# Design review of a nanobody against an Alicyclobacillus YraN family protein

A tyrosine on a β-strand was the most distinctive residue of this site on the target, a YraN family protein from Alicyclobacillus. It offered both a ring to pack against and a backbone to hydrogen-bond with.

Target sequence: MSTRGGGSRAALGKLGETFACQYLQRSLGWSIYATNWRCKSGELDIVAVDGDWLVVVEVKTRSNQAYGTPLEAVHLQKVRRLRRTVAEFLSGAAPALRRALDVRFDVIGLYVRKGTVTHVEHIRHAVEAV

Starting nanobody: QVQLQESGGGLVQAGGSLRLSCAASGNISGILLMGWYRQAPGKERELVAGIFDNGSTKYADSVKGRFTISRDNAKNTVYLQMNSLKPEDTAVYYCAVVKSIGYYTGPTNEYWGQGTQVTVSS

In silico complex, binder last:
């Protein structure tokens, strides 16, 4: 049976999340607390620390042909689900960090062509502080 | 699993100084934060000072300029120098260690000491 090419959605999403972690750590100097954290309410792609902020980062992988169009903001229904998931994370996995840091949401858009990230767009404070 | 041993608390007059220490042992890889929290009677536990793995520090506003956190990486020990102590600094002080959870193993990645009492008399 033939294997799928390197463009499968799951493989592309994992590539994007790995790249985003490296970008946050290497280019911005952030500390990564968790990746792909899951509970019944949802999933958090990356949880990182930037100064006084515990930053929940949503990673969006887009085709390179979408470059130059506005990166989609987080929808209201998604925000409600993210807030519930973050609350579960903070109460169960990170109560000390909850007491130490303020929480914000960022979005990273990764523009991919032929399996390679060509552009990065980083929207800080993409949602009002929770 | 991480074990924490706190020391250095006690009774001191207002204006005095104390130095707290907290030694971490056990599985100490992947520490993201080492720090001090405090809880006064009837109050929620609050951050006093912390050091992150990238070397950055954070202080509660009420202690800035008076308290200094430092770390000895060779001993996996964090220190809190508390100067110009005030009666409102009276609390149980807890050492905490937070490890990153990039590996989804074990039930918790935050570890707490048993607490040490600091009492500042007027």
């Amino acid at each position: 049976m033939s294997t799928r090419g390197g463009g499968s959605r799951a493989a592309l999403g994992k590539l994007g999340e790995t790249f985003a972690c490296q970008y946050l750590q290497r280019s911005l100097g952030w500390s990564i607390y968790a990746t792909n954290w899951r509970c019944k309410s949802g999933e958090l792609d990356i949880v990182a620390v930037d100064g006084d902020w515990l930053v929940v980062v949503e990673v969006k992988t887009r085709s390179n042909q979408a470059y130059g169009t506005p990166l989609e903001a987080v929808h209201l229904q998604k925000v409600r689900r993210l807030r519930r998931t973050v609350a579960e994370f903070l109460s169960g996995a990170a109560p000390a960090l909850r007491r130490a840091l303020d929480v914000r949401f960022d979005v990273i858009g990764l523009y991919v062509r032929k399996g390679t990230v060509t552009h990065v767009e980083h929207i800080r404070h993409a949602v009002e502080a929770v | 699993q991480v074990q924490l041993q706190e020391s250095g608390g006690g009774l001191v007059q207002a204006g005095g100084s104390l130095r707290l220490s907290c030694a971490a042992s056990g599985n100490i890889s992947g520490i993201l934060l080492m720090g001090w929290y405090r809880q006064a009677p009837g109050k929620e536990r609050e951050l006093v000072a912390g050091i992150f793995d990238n070397g950055s520090t954070k202080y509660a506003d009420s202690v800035k300029g008076r308290f200094t956190i430092s770390r000895d990486n060779a001993k996996n020990t964090v220190y809190l120098q508390m100067n110009s102590l005030k009666p409102e600094d009276t609390a149980v002080y807890y050492c905490a260690v937070v490890k990153s959870i990039g590996y989804y193993t074990g039930p918790t990645n935050e570890y707490w000491g048993q607490g040490t009492q600091v009492t500042v008399s007027s």

All structures and outcomes here came from computational prediction and assessment of the interface, not from measurement. Numbering is sequential along each chain rather than by an antibody scheme, and every mutation is in the binder.

1. The first mutant combined V98M, S100I, I101V and E110L in CDR3. The first three original residues lay against target Y33, while E110 touched target A94, P95 and A96 and hydrogen-bonded to the backbone of A96 and L97. The calculation strongly disfavored it relative to the start. No reliable binding mode emerged, possibly because leucine cannot make glutamate's side-chain hydrogen bonds.

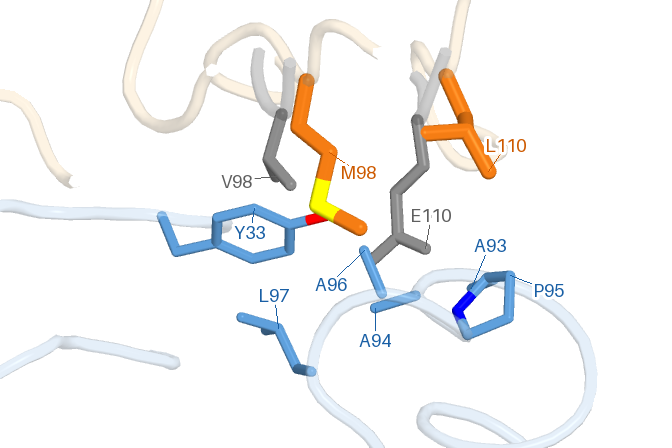
E110L and V98M are shown near target Y33 and A93 to L97, with old side chains gray, new ones orange and target residues blue. These views use one predicted model apiece and draw its polar contacts as dashes; the text goes by what most predictions agree on, which may be fewer bonds.

2. L32I, D53E, K58Y and E110Q spanned all three CDRs. L32 had touched target Y33, D53 had hydrogen-bonded to target S31, and K58 had formed a salt bridge with target D52. This mutant was also heavily disfavored. It could not be placed with confidence, although three of its mutations were chemically conservative.

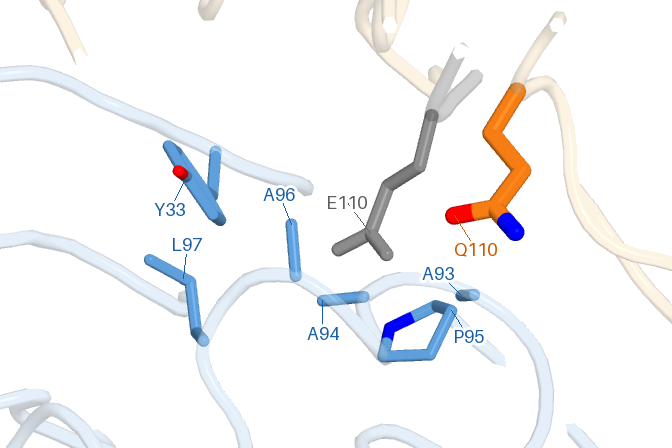
E110Q is shown beside target Y33 and A93 to L97.

3. K58T and E110I replaced two charged residues, the partners of target D52 and of the target backbone at A96 and L97. The starting design was favored by a wide margin. The mutant's placement was uncertain, plausibly because both polar anchors were removed at once.

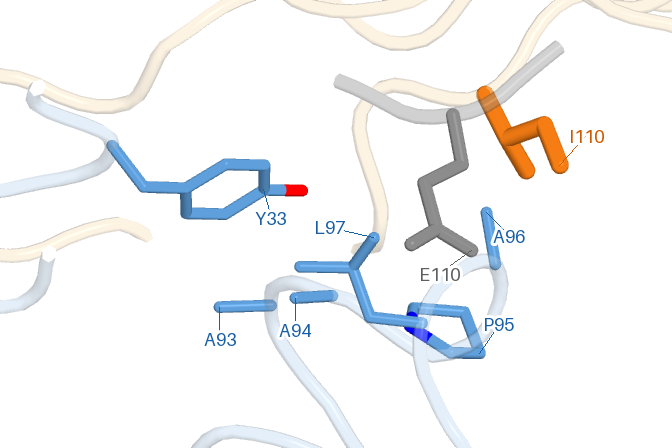
E110I appears with target Y33, P95, A96 and L97.

4. N54F, at a CDR2 residue that hydrogen-bonded to the backbone of target G29, was paired with E110Q. The pair was strongly disfavored and gave no dependable complex. Glutamine keeps glutamate's shape, so charge may matter at binder position 110, but N54F could equally have been responsible.

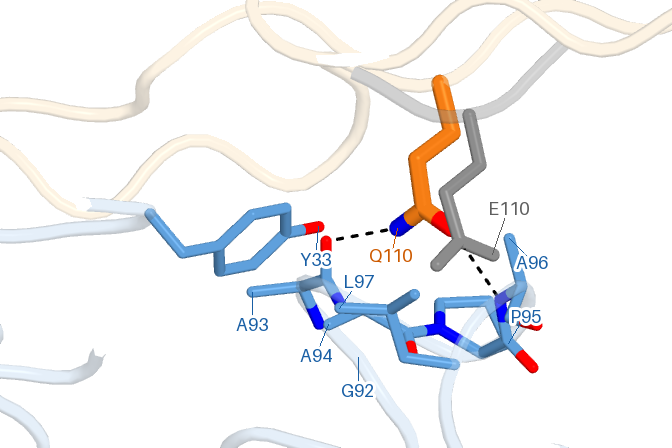
E110Q is drawn against target Y33 and G92 to L97.

5. F52V and K58F altered CDR2, where F52 rested on target V49 and K58 reached target D52, A100 and L101. The calculation disfavored this mutant, though less severely than the earlier ones. Its binding mode was unresolved; a smaller hydrophobic side chain and a missing positive charge were both possible causes.

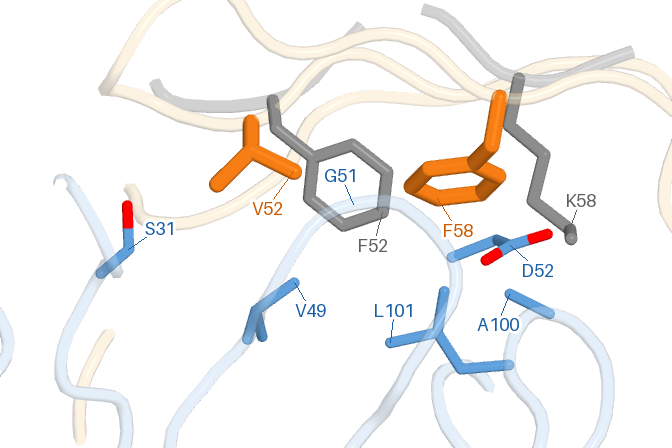
K58F and F52V are shown with target V49, D52, A100 and L101.

6. S100I, I101L, P107G and T108N changed CDR3. S100 had touched target Y33, I101 had touched target Y33 and A34, and the other two had no persistent contacts. The calculation favored this mutant, which became the running best, and all four mutations were carried forward. Binder I100 and L101 kept the old contacts, including the latter's backbone hydrogen bond to target Y33. Elsewhere, binder Y104 gained a backbone pairing with target T35, and binder L32 reached target V49. The loop may have settled better along the strand, but no single mutation could be credited.

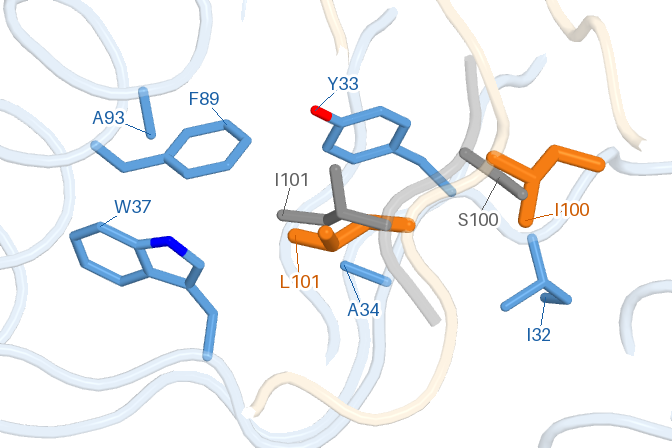
I101L and S100I appear among target I32, Y33, A34 and W37.

7. S29F in CDR1 and S56N in CDR2 replaced serines with no lasting hold on the target. The calculation had no clear preference, so the running best stayed. Neither new residue made a steady contact, which probably explained the indifference, although binder L32 lost its contact with target V49.

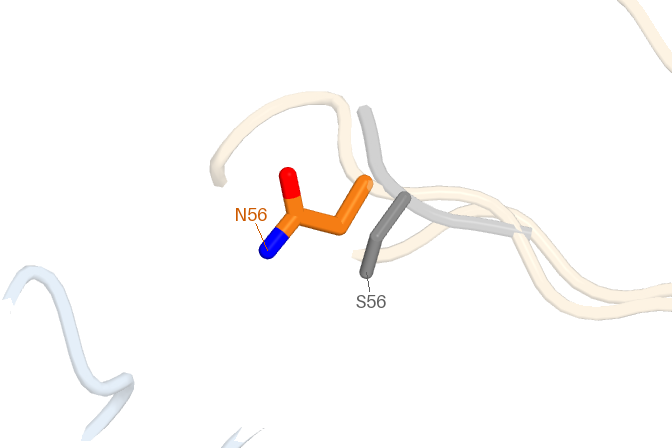
S56N is shown with no target residue near enough to draw.

8. S29F was next combined with Y103G, at a CDR3 tyrosine that lay against target N36 and hydrogen-bonded to it. This mutant was favored, and both mutations entered the running best. F29 made no steady contact and G103 only grazed target T35 and N36. Binder N108, however, now hydrogen-bonded to the backbone of target G92 and touched target A93 and P95, while binder Y37 lost contact with target R99. Glycine's flexibility may have let the loop shift, though Y103G was not tested alone.

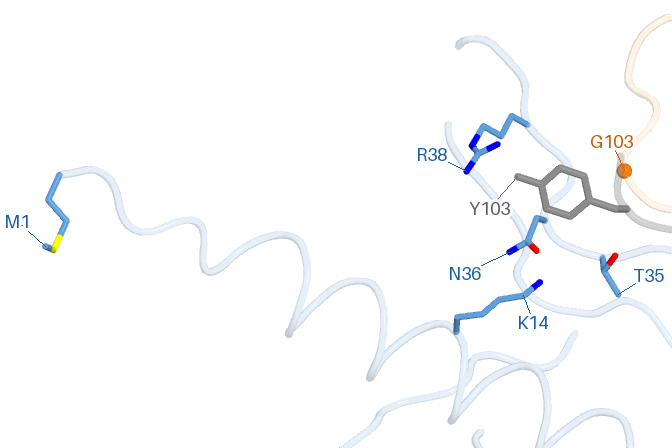
Y103G is drawn near target T35, N36 and R38.

9. I100K, L101E, G102E and N108D put charges into CDR3. I100 had brushed target I32 and Y33, binder L101 and G102 had paired with the target strand's backbone, and N108 had held target G92. The calculation strongly disfavored the set. E101 kept its backbone bond, but E102 and D108 made no steady contacts, and binder E110 lost its bond to target L97. This largely nonpolar surface probably accommodated the added charges poorly.

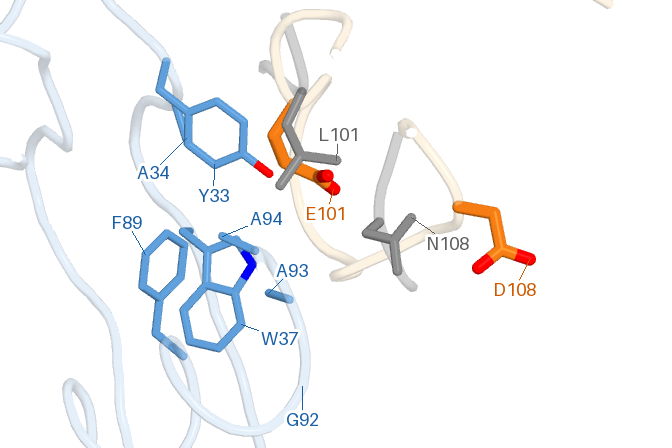
L101E and N108D appear with target Y33, W37, G92 and A93.

10. L32F, D53F, L101E and N108L changed residues that had contacted target L97, S31, Y33 and G92, respectively. The running best was favored by far. No trustworthy complex was predicted, so lost hydrogen bonds and added bulk remained only candidate explanations.

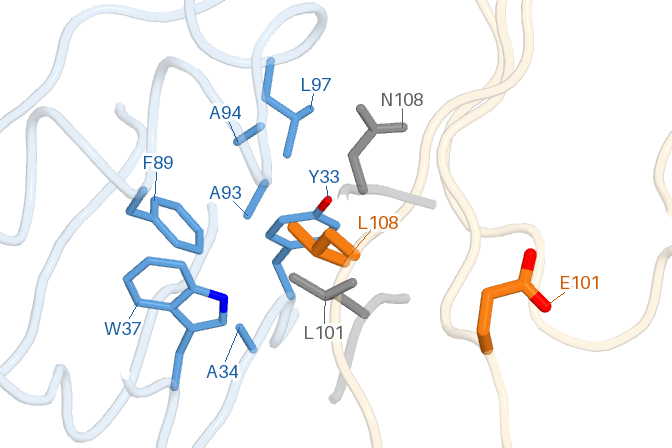
N108L and L101E are overlaid on the earlier design's pose, near target Y33, A34 and A93.

11. D53H and E110V replaced the acidic residues that bonded to target S31 and to the target backbone at A96 and L97. The result was heavily disfavored and had no reliable placement. This again suggested a need for E110, although it was never mutated alone.

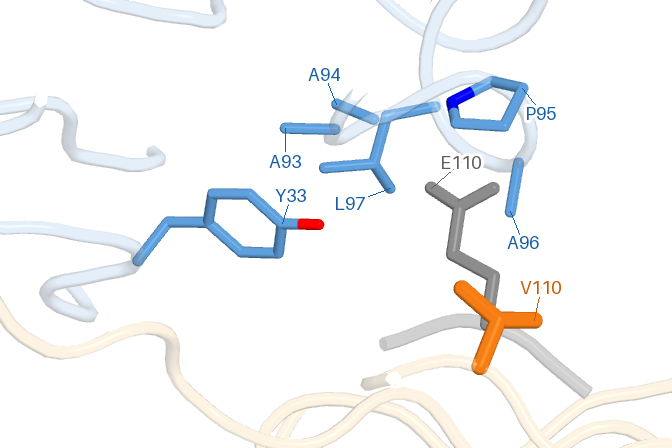
E110V is shown beside target Y33 and A93 to L97.

12. F52N, V98T, L101E and G103K made four positions more polar. F52 had covered target V49 and L101, binder V98 and L101 had both touched target Y33, and G103 had skimmed target T35 and N36. The calculation strongly disfavored the mutant and could not position it confidently. Loss of hydrophobic packing was a likely cause.

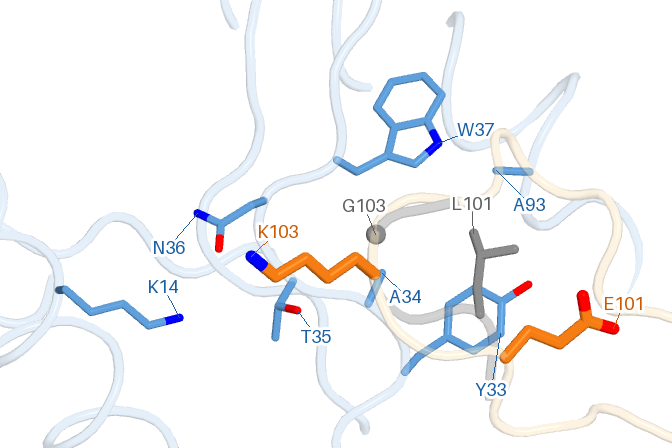
L101E and G103K are overlaid on the earlier design's pose, along target Y33 to W37.

13. L33F, D53L, K58A and I100L came together. Binder L33 and I100 had made only glancing contacts, whereas D53 and K58 had engaged target S31 and D52. This combination was disfavored by a large margin. Its binding mode was uncertain, perhaps because CDR2 had lost two polar anchors.

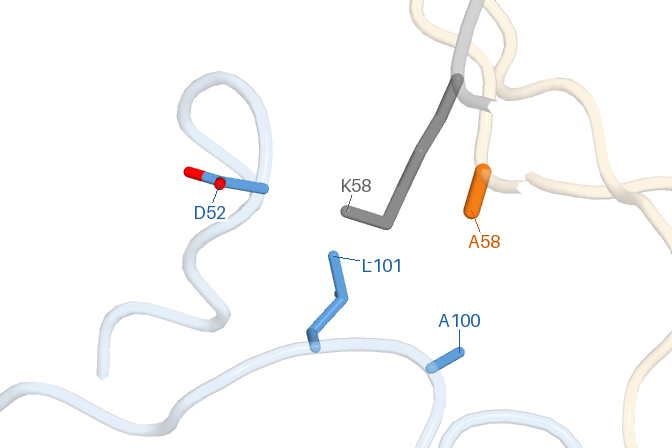
K58A is drawn with target D52, A100 and L101.

14. I100L, G103S, T105S and N108F changed three CDR3 residues in light contact with the target, plus the asparagine bonded to target G92. The calculation strongly favored the running best. F108 packed against target Y33, F89, A93 and L97, but the nanobody shifted: binder L101 lost its backbone bond to target Y33, binder V98 left that residue, and binder F52 left target V49. The new ring may have won its contacts at the expense of more valuable ones.

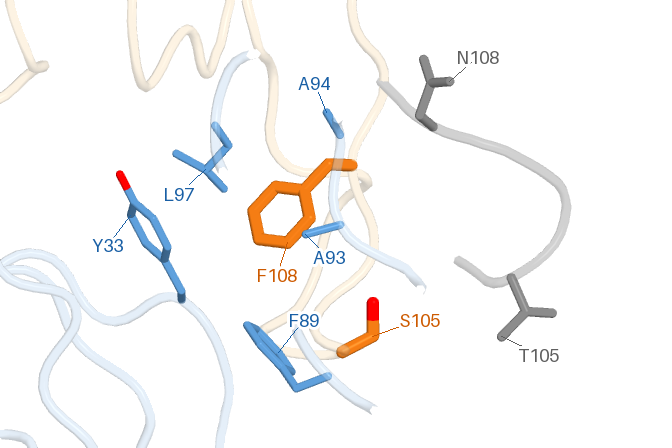
N108F and T105S appear near target Y33, F89 and L97, with the old binder overlaid on the new pose.

15. K99N and L101I altered a lysine that grazed target Y33 and the leucine that touched target Y33, A34 and A93. The pair was strongly disfavored. I101 made no steady contact, binder G102 lost its backbone bonds to target Y33 and T35, and binder N108 lost its bond to target G92. Isoleucine had paired with the strand in the starting design, so the cause was probably K99N or a poor fit of isoleucine in the remodelled loop.

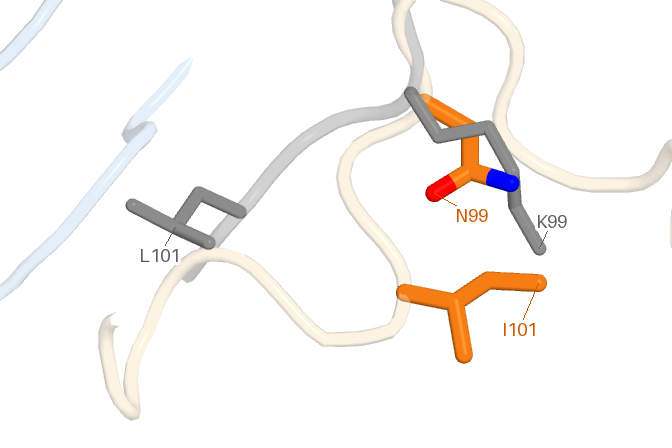
L101I and K99N are shown with the old binder overlaid on the new pose and no target residue close enough to draw.

16. F52W, N54Y, G103T and N108H enlarged residues that had touched target V49, G29, T35 and G92, respectively. The calculation heavily disfavored them. W52 added a contact with target L97, and Y54 lay on target S31 and V49, but the bond to target G29 was gone and H108 made no steady contact. Extra aromatic packing apparently did not repay the lost hydrogen bonds.

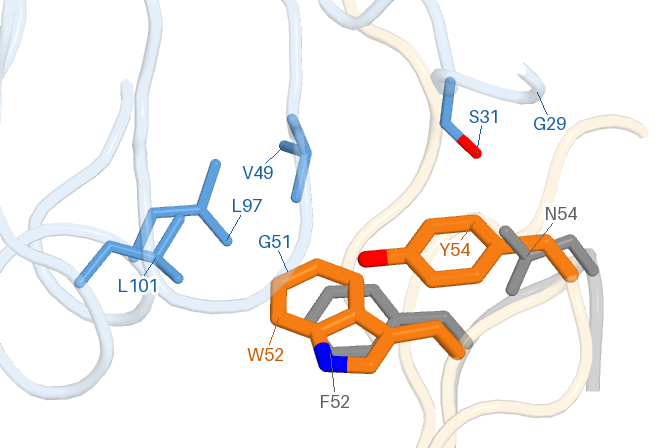
F52W and N54Y are drawn among target G29, S31, V49, L97 and L101.

The best design overall was mutant 8, carrying S29F, S100I, I101L, Y103G, P107G and T108N. The calculation strongly favored it over the start, and its interface was predicted with moderate confidence.

Final sequence: QVQLQESGGGLVQAGGSLRLSCAASGNIFGILLMGWYRQAPGKERELVAGIFDNGSTKYADSVKGRFTISRDNAKNTVYLQMNSLKPEDTAVYYCAVVKILGGYTGGNNEYWGQGTQVTVSS

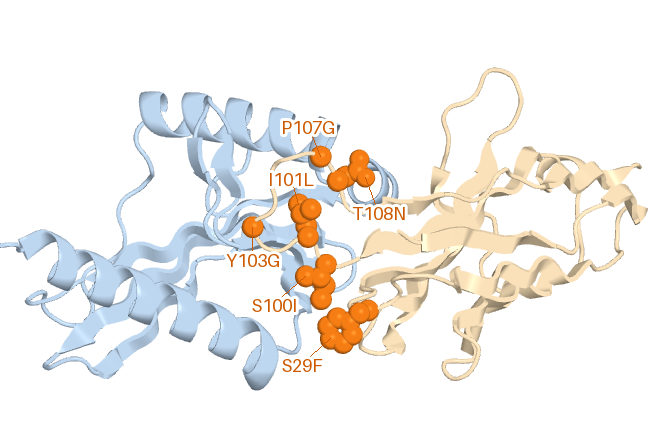
The final complex is shown with the target pale blue, the binder pale orange and the side chains that differ from the start as orange spheres.

The predictions favored a CDR3 that paired its backbone with target Y33 and T35, using leucine at binder position 101 and glycines at 102 and 103, while hydrophobic binder L32 and V98 covered target Y33 and L97. Along target G92 to L97, they favored side chains able to hydrogen-bond to backbone, namely binder N108 and E110, with framework Y37 and W112 against target A96. In CDR2, they favored keeping F52 on target V49, N54 at target G29, D53 at target S31 and K58 opposite target D52. Because mutations always came in groups, these positional preferences remained inferences. The predictions disfavored mutants that replaced the polar anchors, added charge at binder positions 100 to 103, or traded hydrogen bonds for aromatic bulk.